# Design review: a nanobody against a Malus cyclic nucleotide-binding domain-containing protein

The target is a cyclic nucleotide-binding domain-containing protein from Malus.

Target sequence: MEEKTREVELWLAKKGIPERENRDTKLHVIKKVQQELGDDEAGNLDGLFYTLSLDQQTFIQSCMPLNTMKKVRMLQNMDEFELKAICEQFKPRKYTNGNIIIEAGKPFEMMVLIVDGFVKLEDCTCDLQLRGGDLYGQILIPWLSRKYSRGNLLLATKSLVAVGDLEALVLMATDLDSVLHKFTSHFRIYYYEVEDQLESHQTHVKALRLSTDEKGRRQAQ

Starting nanobody, numbered sequentially along the chain: QVKLEESGGGSVQTGGSLRLTCAASGRTSSVYAIGWFRQAPGKEREFVSGIAIDNGYTGYADSVKGRFTISRDNAKNTVDLQMNSLKPEDTAIYYCAAILLHVISSDPRDYAYWGQGTQVTVSS

Co-folded model of the target and the binder:
Amino acid sequence: MEEKTREVELWLAKKGIPERENRDTKLHVIKKVQQELGDDEAGNLDGLFYTLSLDQQTFIQSCMPLNTMKKVRMLQNMDEFELKAICEQFKPRKYTNGNIIIEAGKPFEMMVLIVDGFVKLEDCTCDLQLRGGDLYGQILIPWLSRKYSRGNLLLATKSLVAVGDLEALVLMATDLDSVLHKFTSHFRIYYYEVEDQLESHQTHVKALRLSTDEKGRRQAQ
Amino acid sequence: QVKLEESGGGSVQTGGSLRLTCAASGRTSSVYAIGWFRQAPGKEREFVSGIAIDNGYTGYADSVKGRFTISRDNAKNTVDLQMNSLKPEDTAIYYCAAILLHVISSDPRDYAYWGQGTQVTVSS
């Protein structure tokens, strides 16, 4: 009983649920563990997760993204209700070593939050990696929030490659777009810093396209 | 707009130490990380080190790991690069740069704002 309760607490902490702040969720999960697994059974808490209601699964999975997104400086003025709605669209995805998550020069299709494991951003002689708690792709928010950018694809400037086994939470750009359009008429996501971010990214995309076009001409000759 | 200013460059002999400071001003609220880059004559600008403002995560180029230390002073809105055990190969113009993306990157094209640079010269 107490060992199972601590196991549930550690599992919830790994999912980004603060021990102090979400007591009702913690107690509900412990109760469900007791009902489904009994006191004497060793259980797989990840397997138990899928026996929870869809609302509970969504809530648990949204906690780590919400904690992370609140720390993003350009989002600190965003309404928490809107931010929660975005975070509920994150879905789990697993990758194995060498899997390409986002490919440079291709459509920027998702935001990625690393739960466990590592992601290499670029092939360099340095120790840069994304790790648990790191978020990539938040530029999609200002891109999709601009009315006139709709219908134009944002292209990725970096390739993200899994290093070993990776657990992630992924928010597809199409799902993000749908949520943002529910709220865009009531909120302005306009900061001078957003304009600078978008301009820097588009300059990089333009340079990447020019390099790719030159390679294509040389190979065809 | 974010404005960056480097200080602390100079000349030193092999084995010596220097401390570079990057002071940020203006609309720094969107800055995720500060990176240091360096450029030797005839070479491309290369990543040295970076630090994320909020969580303190750091990254280092392999060529400086163990010799250089990056740190941040949130009260002063500065980032420092302590450079120890300097070698002639460390001679370059050092730039600080600000990235708005939620990642420290070794690609200078990902950085939106740049300082003017400060010369570091390491003599034999």
């Amino acid at each position: 009983m107490e060992e199972k309760t601590r196991e549930v607490e550690l599992w919830l902490a790994k999912k980004g649920i603060p021990e102090r702040e979400n007591r009702d969720t913690k107690l509900h999960v412990i109760k469900k563990v007791q009902q489904e697994l009994g006191d004497d059974e060793a259980g797989n808490l990840d397997g138990l997760f899928y026996t929870l209601s869809l609302d509970q699964q969504t809530f648990i999975q949204s906690c780590m993204p919400l904690n992370t997104m609140k720390k993003v400086r350009m989002l600190q003025n965003m309404d928490e209700f809107e931010l929660k709605a975005i975070c509920e669209q994150f879905k789990p995805r697993k990758y194995t070593n060498g899997n390409i998550i986002i490919e440079a020069g291709k459509p920027f299709e998702m935001m990625v939050l690393i739960v466990d494991g590592f992601v290499k951003l670029e092939d360099c002689t340095c120790d840069l990696q994304l790790r648990g708690g790191d978020l990539y792709g938040q530029i999609l928010i200002p891109w999709l929030s601009r009315k006139y950018s709709r219908g134009n694809l944002l292209l990725a400037t970096k390739s993200l490659v899994a290093v070993g086994d990776l657990e992630a939470l992924v928010l597809m750009a199409t799902d993000l777009d749908s949520v943002l359009h529910k709220f865009t008429s009531h909120f302005r996501i306009y900061y001078y810093e957003v304009e600078d971010q978008l301009e820097s990214h588009q300059t990089h995309v333009k340079a990447l396209r020019l390099s790719t076009d030159e390679k294509g001409r040389r190979q065809a000759q | 707009q974010v404005k960056l200013e480097e200080s602390g460059g100079g000349s030193v002999q092999t084995g010596g130490s220097l401390r570079l400071t990057c002071a940020a001003s203006g609309r720094t609220s969107s800055v995720y990380a500060i990176g240091w880059f360096r450029q030797a004559p005839g070479k491309e600008r290369e990543f040295v080190s970076g630090i994320a403002i909020d969580n303190g995560y750091t990254g280092y180029a392999d060529s400086v790991k163990g010799r250089f230390t990056i740190s941040r002073d949130n009260a002063k809105n500065t980032v420092d690069l302590q450079m120890n055990s300097l070698k002639p190969e460390d001679t370059a113009i050092y730039y600080c740069a600000a990235i708005l993306l939620h990642v420290i990157s070794s690609d200078p094209r990902d950085y939106a704002y740049w300082g003017q640079g400060t010369q570091v010269t390491v003599s034999s």

All structures and binding outcomes described here are computed predictions, not measurements.

## Trial 1: D110Y

In the nanobody's CDR3, D110 forms a salt bridge with target K158 and a hydrogen bond to target H204. Tyrosine is predicted to impair binding severely, so the starting design remains the parent. The variant has no reliable binding pose, plausibly because a bulky, neutral ring cannot replace a carboxylate paired with lysine.

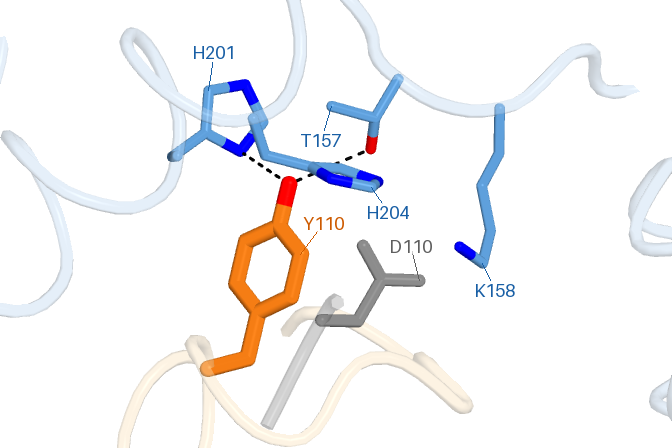
D110Y near target T157, K158, H201 and H204, with the old side chain gray, the new one orange and target residues blue. Only one of the repeated predictions is pictured each time, with dashes for its possible hydrogen bonds; only those that persist from model to model count as bonds in the text.

## Trial 2: S105K

S105 in CDR3 only grazes target E122, L128 and K158. Predicted affinity decreases sharply with lysine, and the substitution is dropped. The nanobody cannot be placed with confidence. Although lysine could in principle pair with target E122, it may be too long for the space or be repelled by K158.

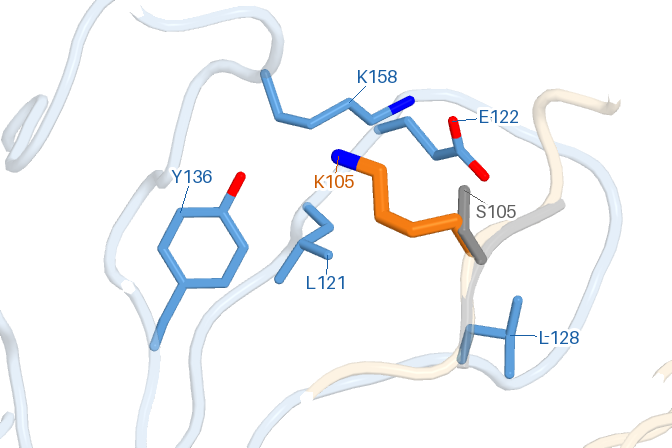
S105K laid onto the parent's pose, with target L121, E122, L128, Y136 and K158.

## Trial 3: G59S

G59 in CDR2 lies lightly against target D127 and L128. Serine is predicted to diminish binding and is not kept. It makes the same faint contacts, and binder D107 gains packing on target K158, but binder R27, S30 and F47 lose theirs on target Y192, E193 and L128, respectively. Even a small side chain here may shift how the nanobody sits.

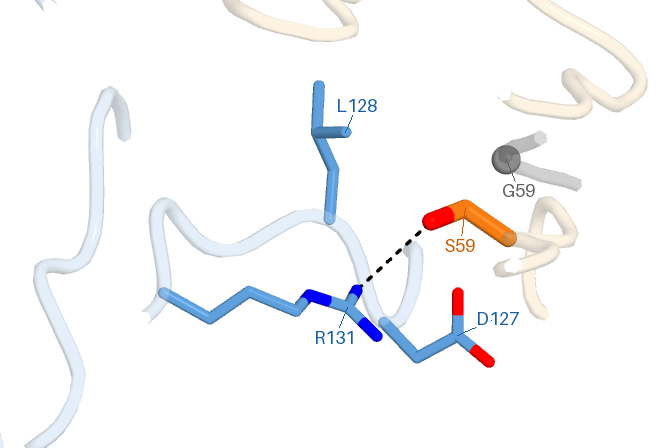
G59S beside target D127, L128 and R131.

## Trial 4: S29G/D110N

S29 in CDR1 brushes target R73 and E193, while D110 bonds with target K158 and H204. The predicted effect is strongly negative, and the parent stands. No dependable pose emerges. Asparagine keeps roughly the size of aspartate without its charge, so the lost salt bridge is a reasonable suspect, though S29G may contribute.

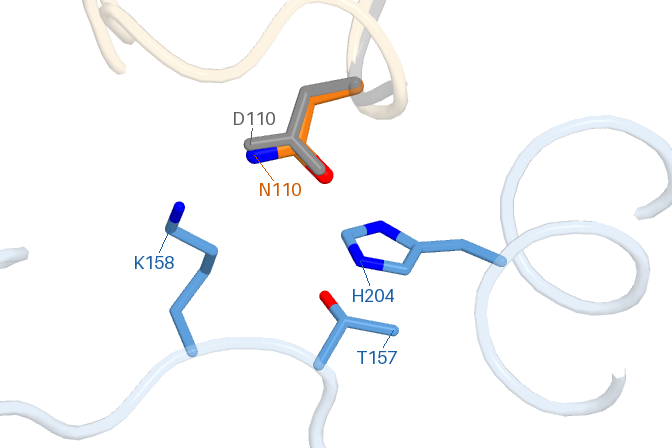
D110N laid onto the parent's pose, with target T157, K158 and H204.

## Trial 5: V31N/L101G

V31 in CDR1 has marginal contact with target R73, as does L101 in CDR3 with target Q138 and I139. The pair is predicted to impair binding greatly and is discarded. The pose becomes uncertain, which such light contacts hardly explain. Losing hydrophobic side chains or loosening CDR3 with glycine might be responsible.

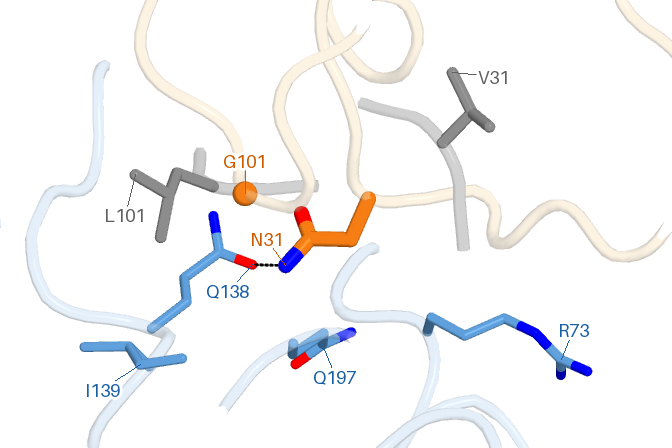
V31N/L101G with target R73, Q138, I139 and Q197.

## Trial 6: R27Y/D110Y

R27 in CDR1 rests against target Y192, and D110 pairs with target K158 and H204. Predicted affinity decreases steeply, leaving the parent unchanged. There is no trustworthy pose to inspect. D110Y alone behaves the same way, so R27Y evidently fails to rescue it, and its own effect is unknown.

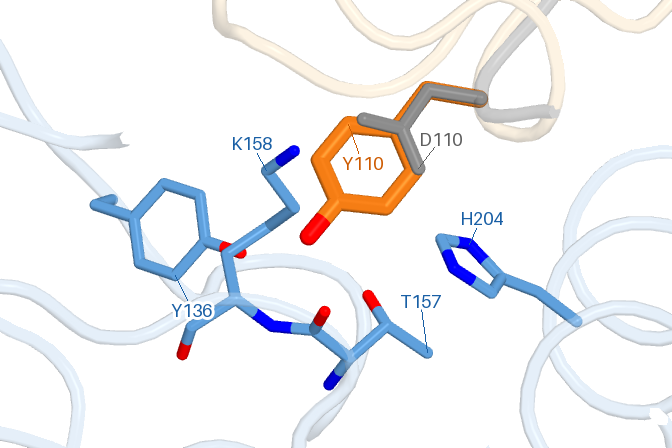
D110Y laid onto the parent's pose, with target Y136, T157, K158 and H204.

## Trial 7: Y32D/I104V

Y32 in CDR1 has no consistent target contact, and I104 in CDR3 packs against target L128. The pair is predicted to improve binding and becomes the parent.

D32 just reaches target Q138, and V104 stays on target L128. Binder L100 and L101 now lean on target V194, and L100 gains a backbone hydrogen bond to target Q197, while binder R27, S30 and F47 lose their packing. The smaller side chains may let CDR3 settle against the target helix, but neither can be credited alone.

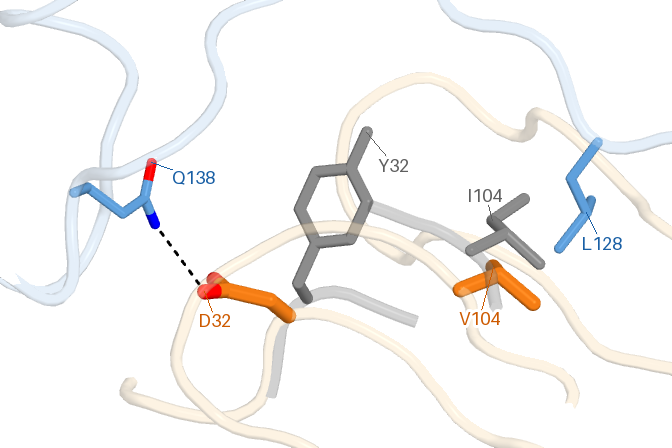
Y32D/I104V with target L128 and Q138.

## Trial 8: S106T/Y111F

In the new parent's CDR3, S106 sits against target C124 and hydrogen-bonds to the backbone of target T125, while Y111 skims target S200. The pair is predicted to diminish binding drastically and is rejected. No convincing pose remains. Threonine's extra methyl may crowd the target loop, or the tyrosine hydroxyl may help shape CDR3.

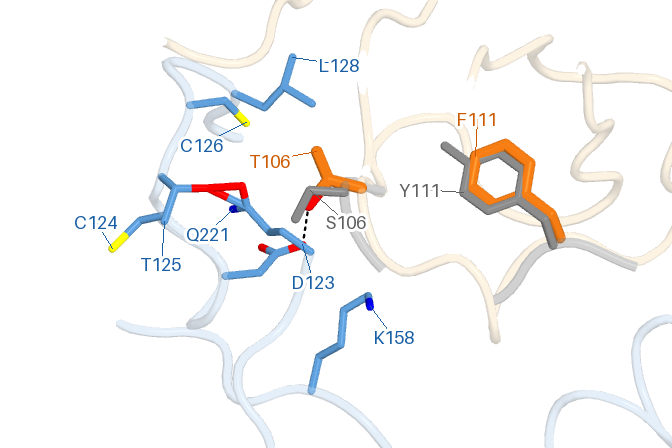
S106T/Y111F with target D123, C124, T125, C126, L128, K158 and Q221.

## Trial 9: D54S

D54 in CDR2 lies against target R73 and forms a salt bridge with it. Predicted affinity is essentially unchanged by serine, and the parent keeps D54. S54 makes no lasting contact, but binder S29 picks up a hydrogen bond to target R73, which may offset the loss.

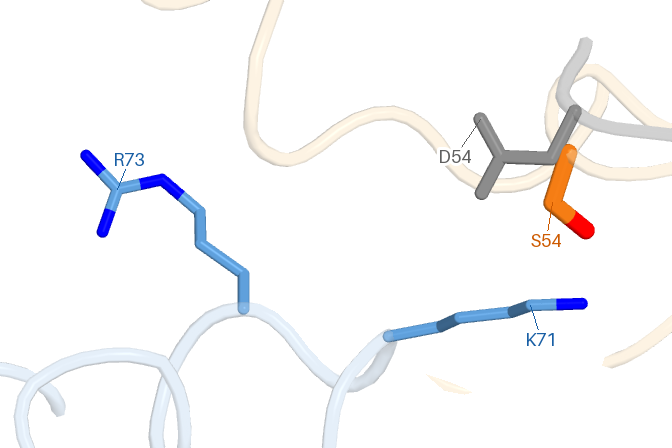
D54S near target K71 and R73.

## Trial 10: I53W/H102D

I53 in CDR2 packs against target R73, whereas H102 in CDR3 has no stable partner in this parent. The pair is predicted to boost binding and is carried forward.

D102 forms a salt bridge with target K158, and W53 has no persistent contact. Binder Y60 and D62 regain backbone-to-backbone hydrogen bonds with target D127 and T125, and binder F47 returns to target L128, although binder Y57 loses a hydrogen bond to target R131. The added charge pair is the simplest explanation, but an indirect role for W53 cannot be excluded.

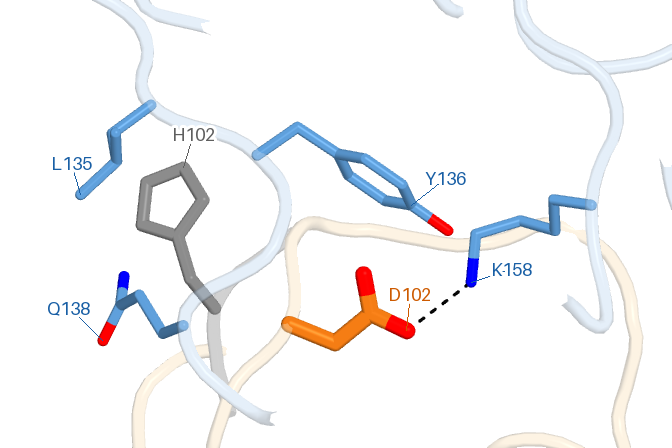
H102D with target L135, Y136, Q138 and K158.

## Trial 11: R27K

R27 in CDR1 now rests on target E193. The predicted effect of lysine is about neutral, so the parent is retained. K27 rests on the same glutamate, suggesting that either long, positive side chain serves here.

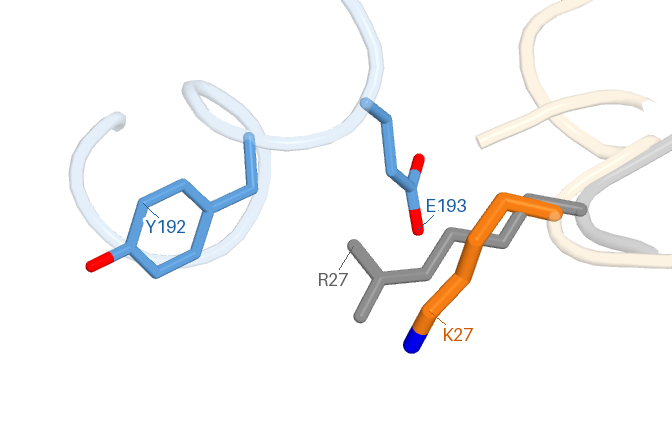
R27K beside target Y192 and E193.

## Trial 12: Y57R

Y57 in CDR2 hydrogen-bonds to the backbone of target D127 and Q129 and lies against target R131. Predicted affinity increases with arginine, and this variant becomes the parent. R57 stays against target R131 and adds a salt bridge with target D134, which loses its hydrogen bond from binder N55. The new charge pair appears to outweigh both the lost hydrogen bonds and the closeness of like-charged arginines.

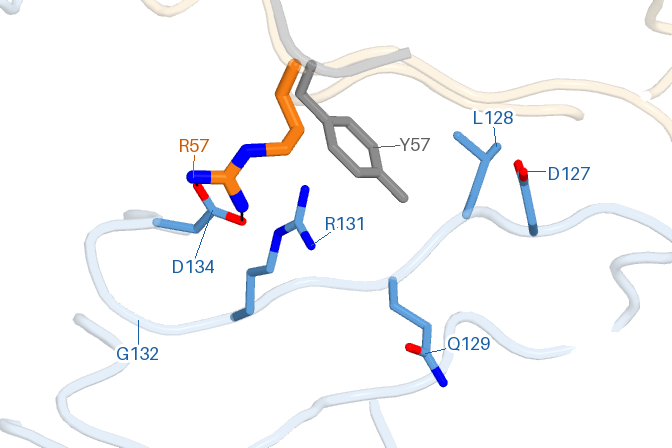
Y57R with target D127, L128, Q129, R131, G132 and D134.

## Trial 13: G59N/Y111N

G59 in CDR2 makes glancing contact with target D127 and L128, as Y111 in CDR3 does with target S200. The pair is predicted to impair binding heavily and is set aside. The complex cannot be modelled with confidence. Given trial 3, a side chain at binder position 59 may be unwelcome, but removing the ring of Y111 could also unsettle CDR3.

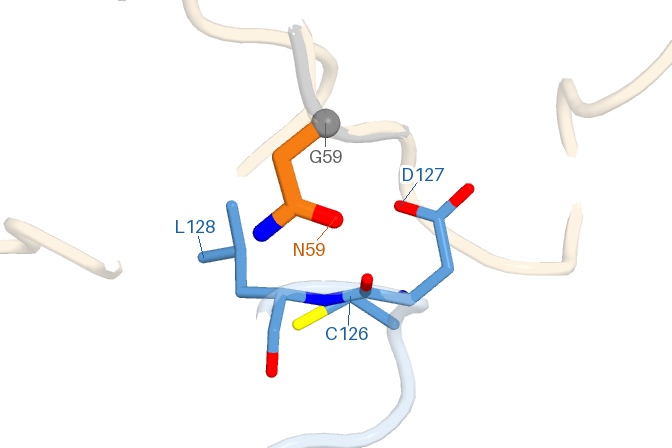
G59N laid onto the parent's pose, with target C126, D127 and L128.

## Trial 14: L101F

L101 in CDR3 now nestles among target M74, I139, P142 and V194. Phenylalanine leaves predicted affinity about level and is not adopted. F101 keeps those contacts, reaches target Q138 and forms a backbone hydrogen bond with target I139. Binder Q1 and R27 gain hydrogen bonds, while binder S29 loses its bond to target R73 and L100 slips off target V194. This hydrophobic patch seems to accept either side chain, with gains and losses cancelling.

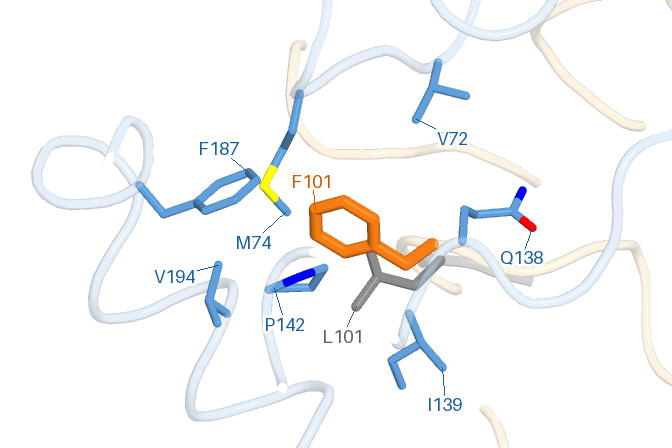
L101F among target V72, M74, Q138, I139, P142, F187 and V194.

## Trial 15: S30G/R109E

S30 in CDR1 hydrogen-bonds to target E193, and R109 in CDR3 both leans on and hydrogen-bonds to target H204. The predicted effect is negative, and the parent stays.

Both hydrogen bonds disappear. G30 only grazes target R73, while E109 remains against target H204 and adds a backbone hydrogen bond to target S200. Binder S105 gains a bond to target E122, and binder A112 loses its packing on target D196. The new contacts apparently fall short of the old, but the two substitutions cannot be separated.

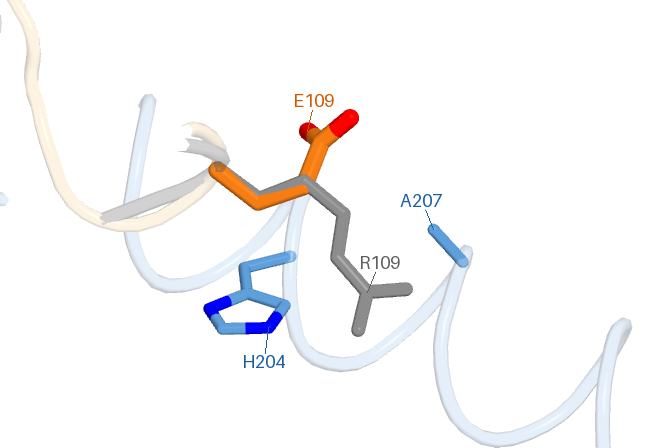
R109E near target H204 and A207.

## Trial 16: L101F/D102W

In CDR3, L101 occupies the patch of target M74, I139, P142 and V194, and D102 pairs with target K158. Predicted affinity decreases, so neither substitution is kept. F101 contacts target I139 and Q197, W102 finds no steady partner, and binder D107 takes up a salt bridge with target K158. Since L101F alone is neutral, D102W is the likely cause, through lost charge or added bulk.

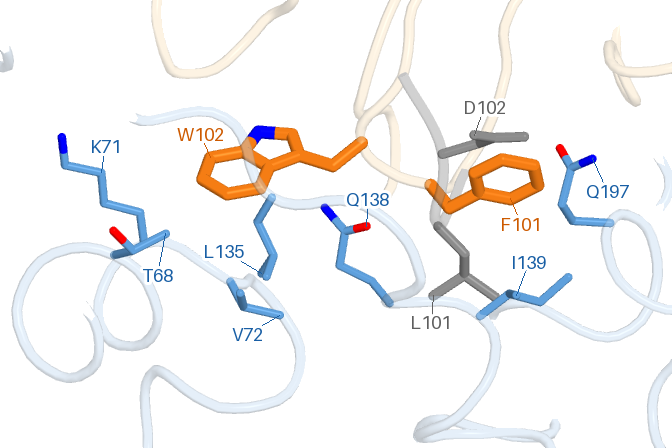
L101F/D102W with target T68, K71, V72, L135, Q138, I139 and Q197.

## Trial 17: V104L

V104 in CDR3 sits against target L128. Leucine is predicted to diminish binding, and valine stays. L104 touches the same residue. Binder N55 and R109 gain hydrogen bonds to target D134 and S200, but binder D62 loses its packing on target T125. The longer side chain may nudge this target loop away from the nanobody framework.

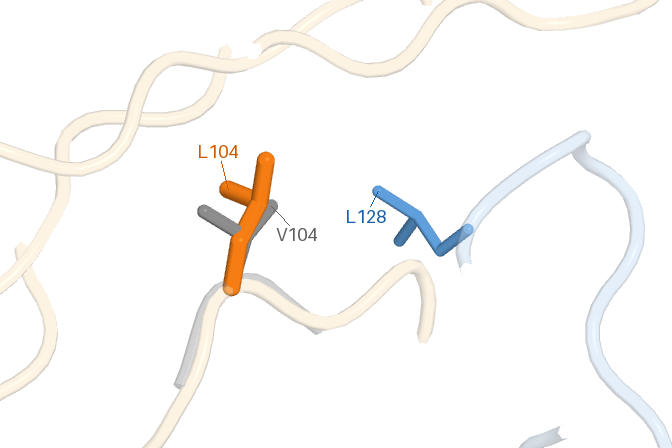
V104L beside target L128.

## The best design

The best design comes from trial 12 and carries Y32D/I53W/Y57R/H102D/I104V. Together these are predicted to improve binding greatly over the start, and the interface is modelled with confidence.

Final sequence: QVKLEESGGGSVQTGGSLRLTCAASGRTSSVDAIGWFRQAPGKEREFVSGIAWDNGRTGYADSVKGRFTISRDNAKNTVDLQMNSLKPEDTAIYYCAAILLDVVSSDPRDYAYWGQGTQVTVSS

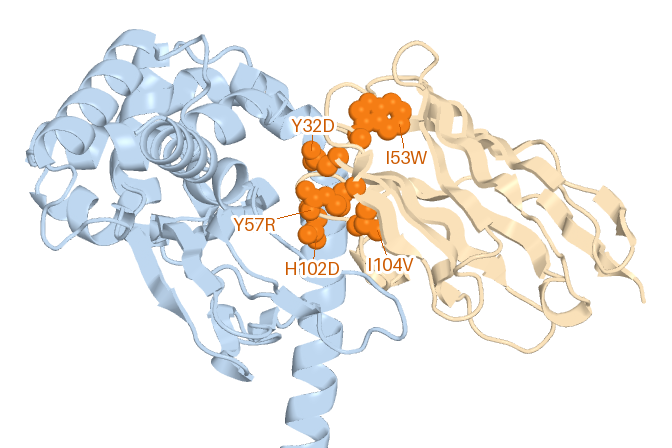
The final complex, with the target pale blue, the binder pale orange and side chains that differ from the start as orange spheres.

## What this target wants from a binder

The predictions favor acidic CDR3 side chains around target K158, supplied by D102 and D110, with D110 also bonding to target T157 and H204. They also favor hydrophobic residues nearby: leucine or phenylalanine at binder position 101 for the patch around target I139, L100 against target V194, and V103 against target L130 and Y136. At binder position 104, valine is preferred to leucine against target L128.

Outside CDR3, binder F47, Y60, D62 and K65 hold the target loop from T125 to L128, although none is tested by substitution. Glycine is favored at binder position 59, and arginine at 57, where it reaches target D134. R27K and D54S are tolerated.

The predictions argue against removing the charge at binder position 110, or placing tryptophan at 102, lysine at 105 or a side chain at 59. V31N/L101G, S106T/Y111F, G59N/Y111N and S30G/R109E are disfavored as pairs, with individual contributions unresolved. As binder G59 and S105 suggest, a small residue with little target contact may be best left small.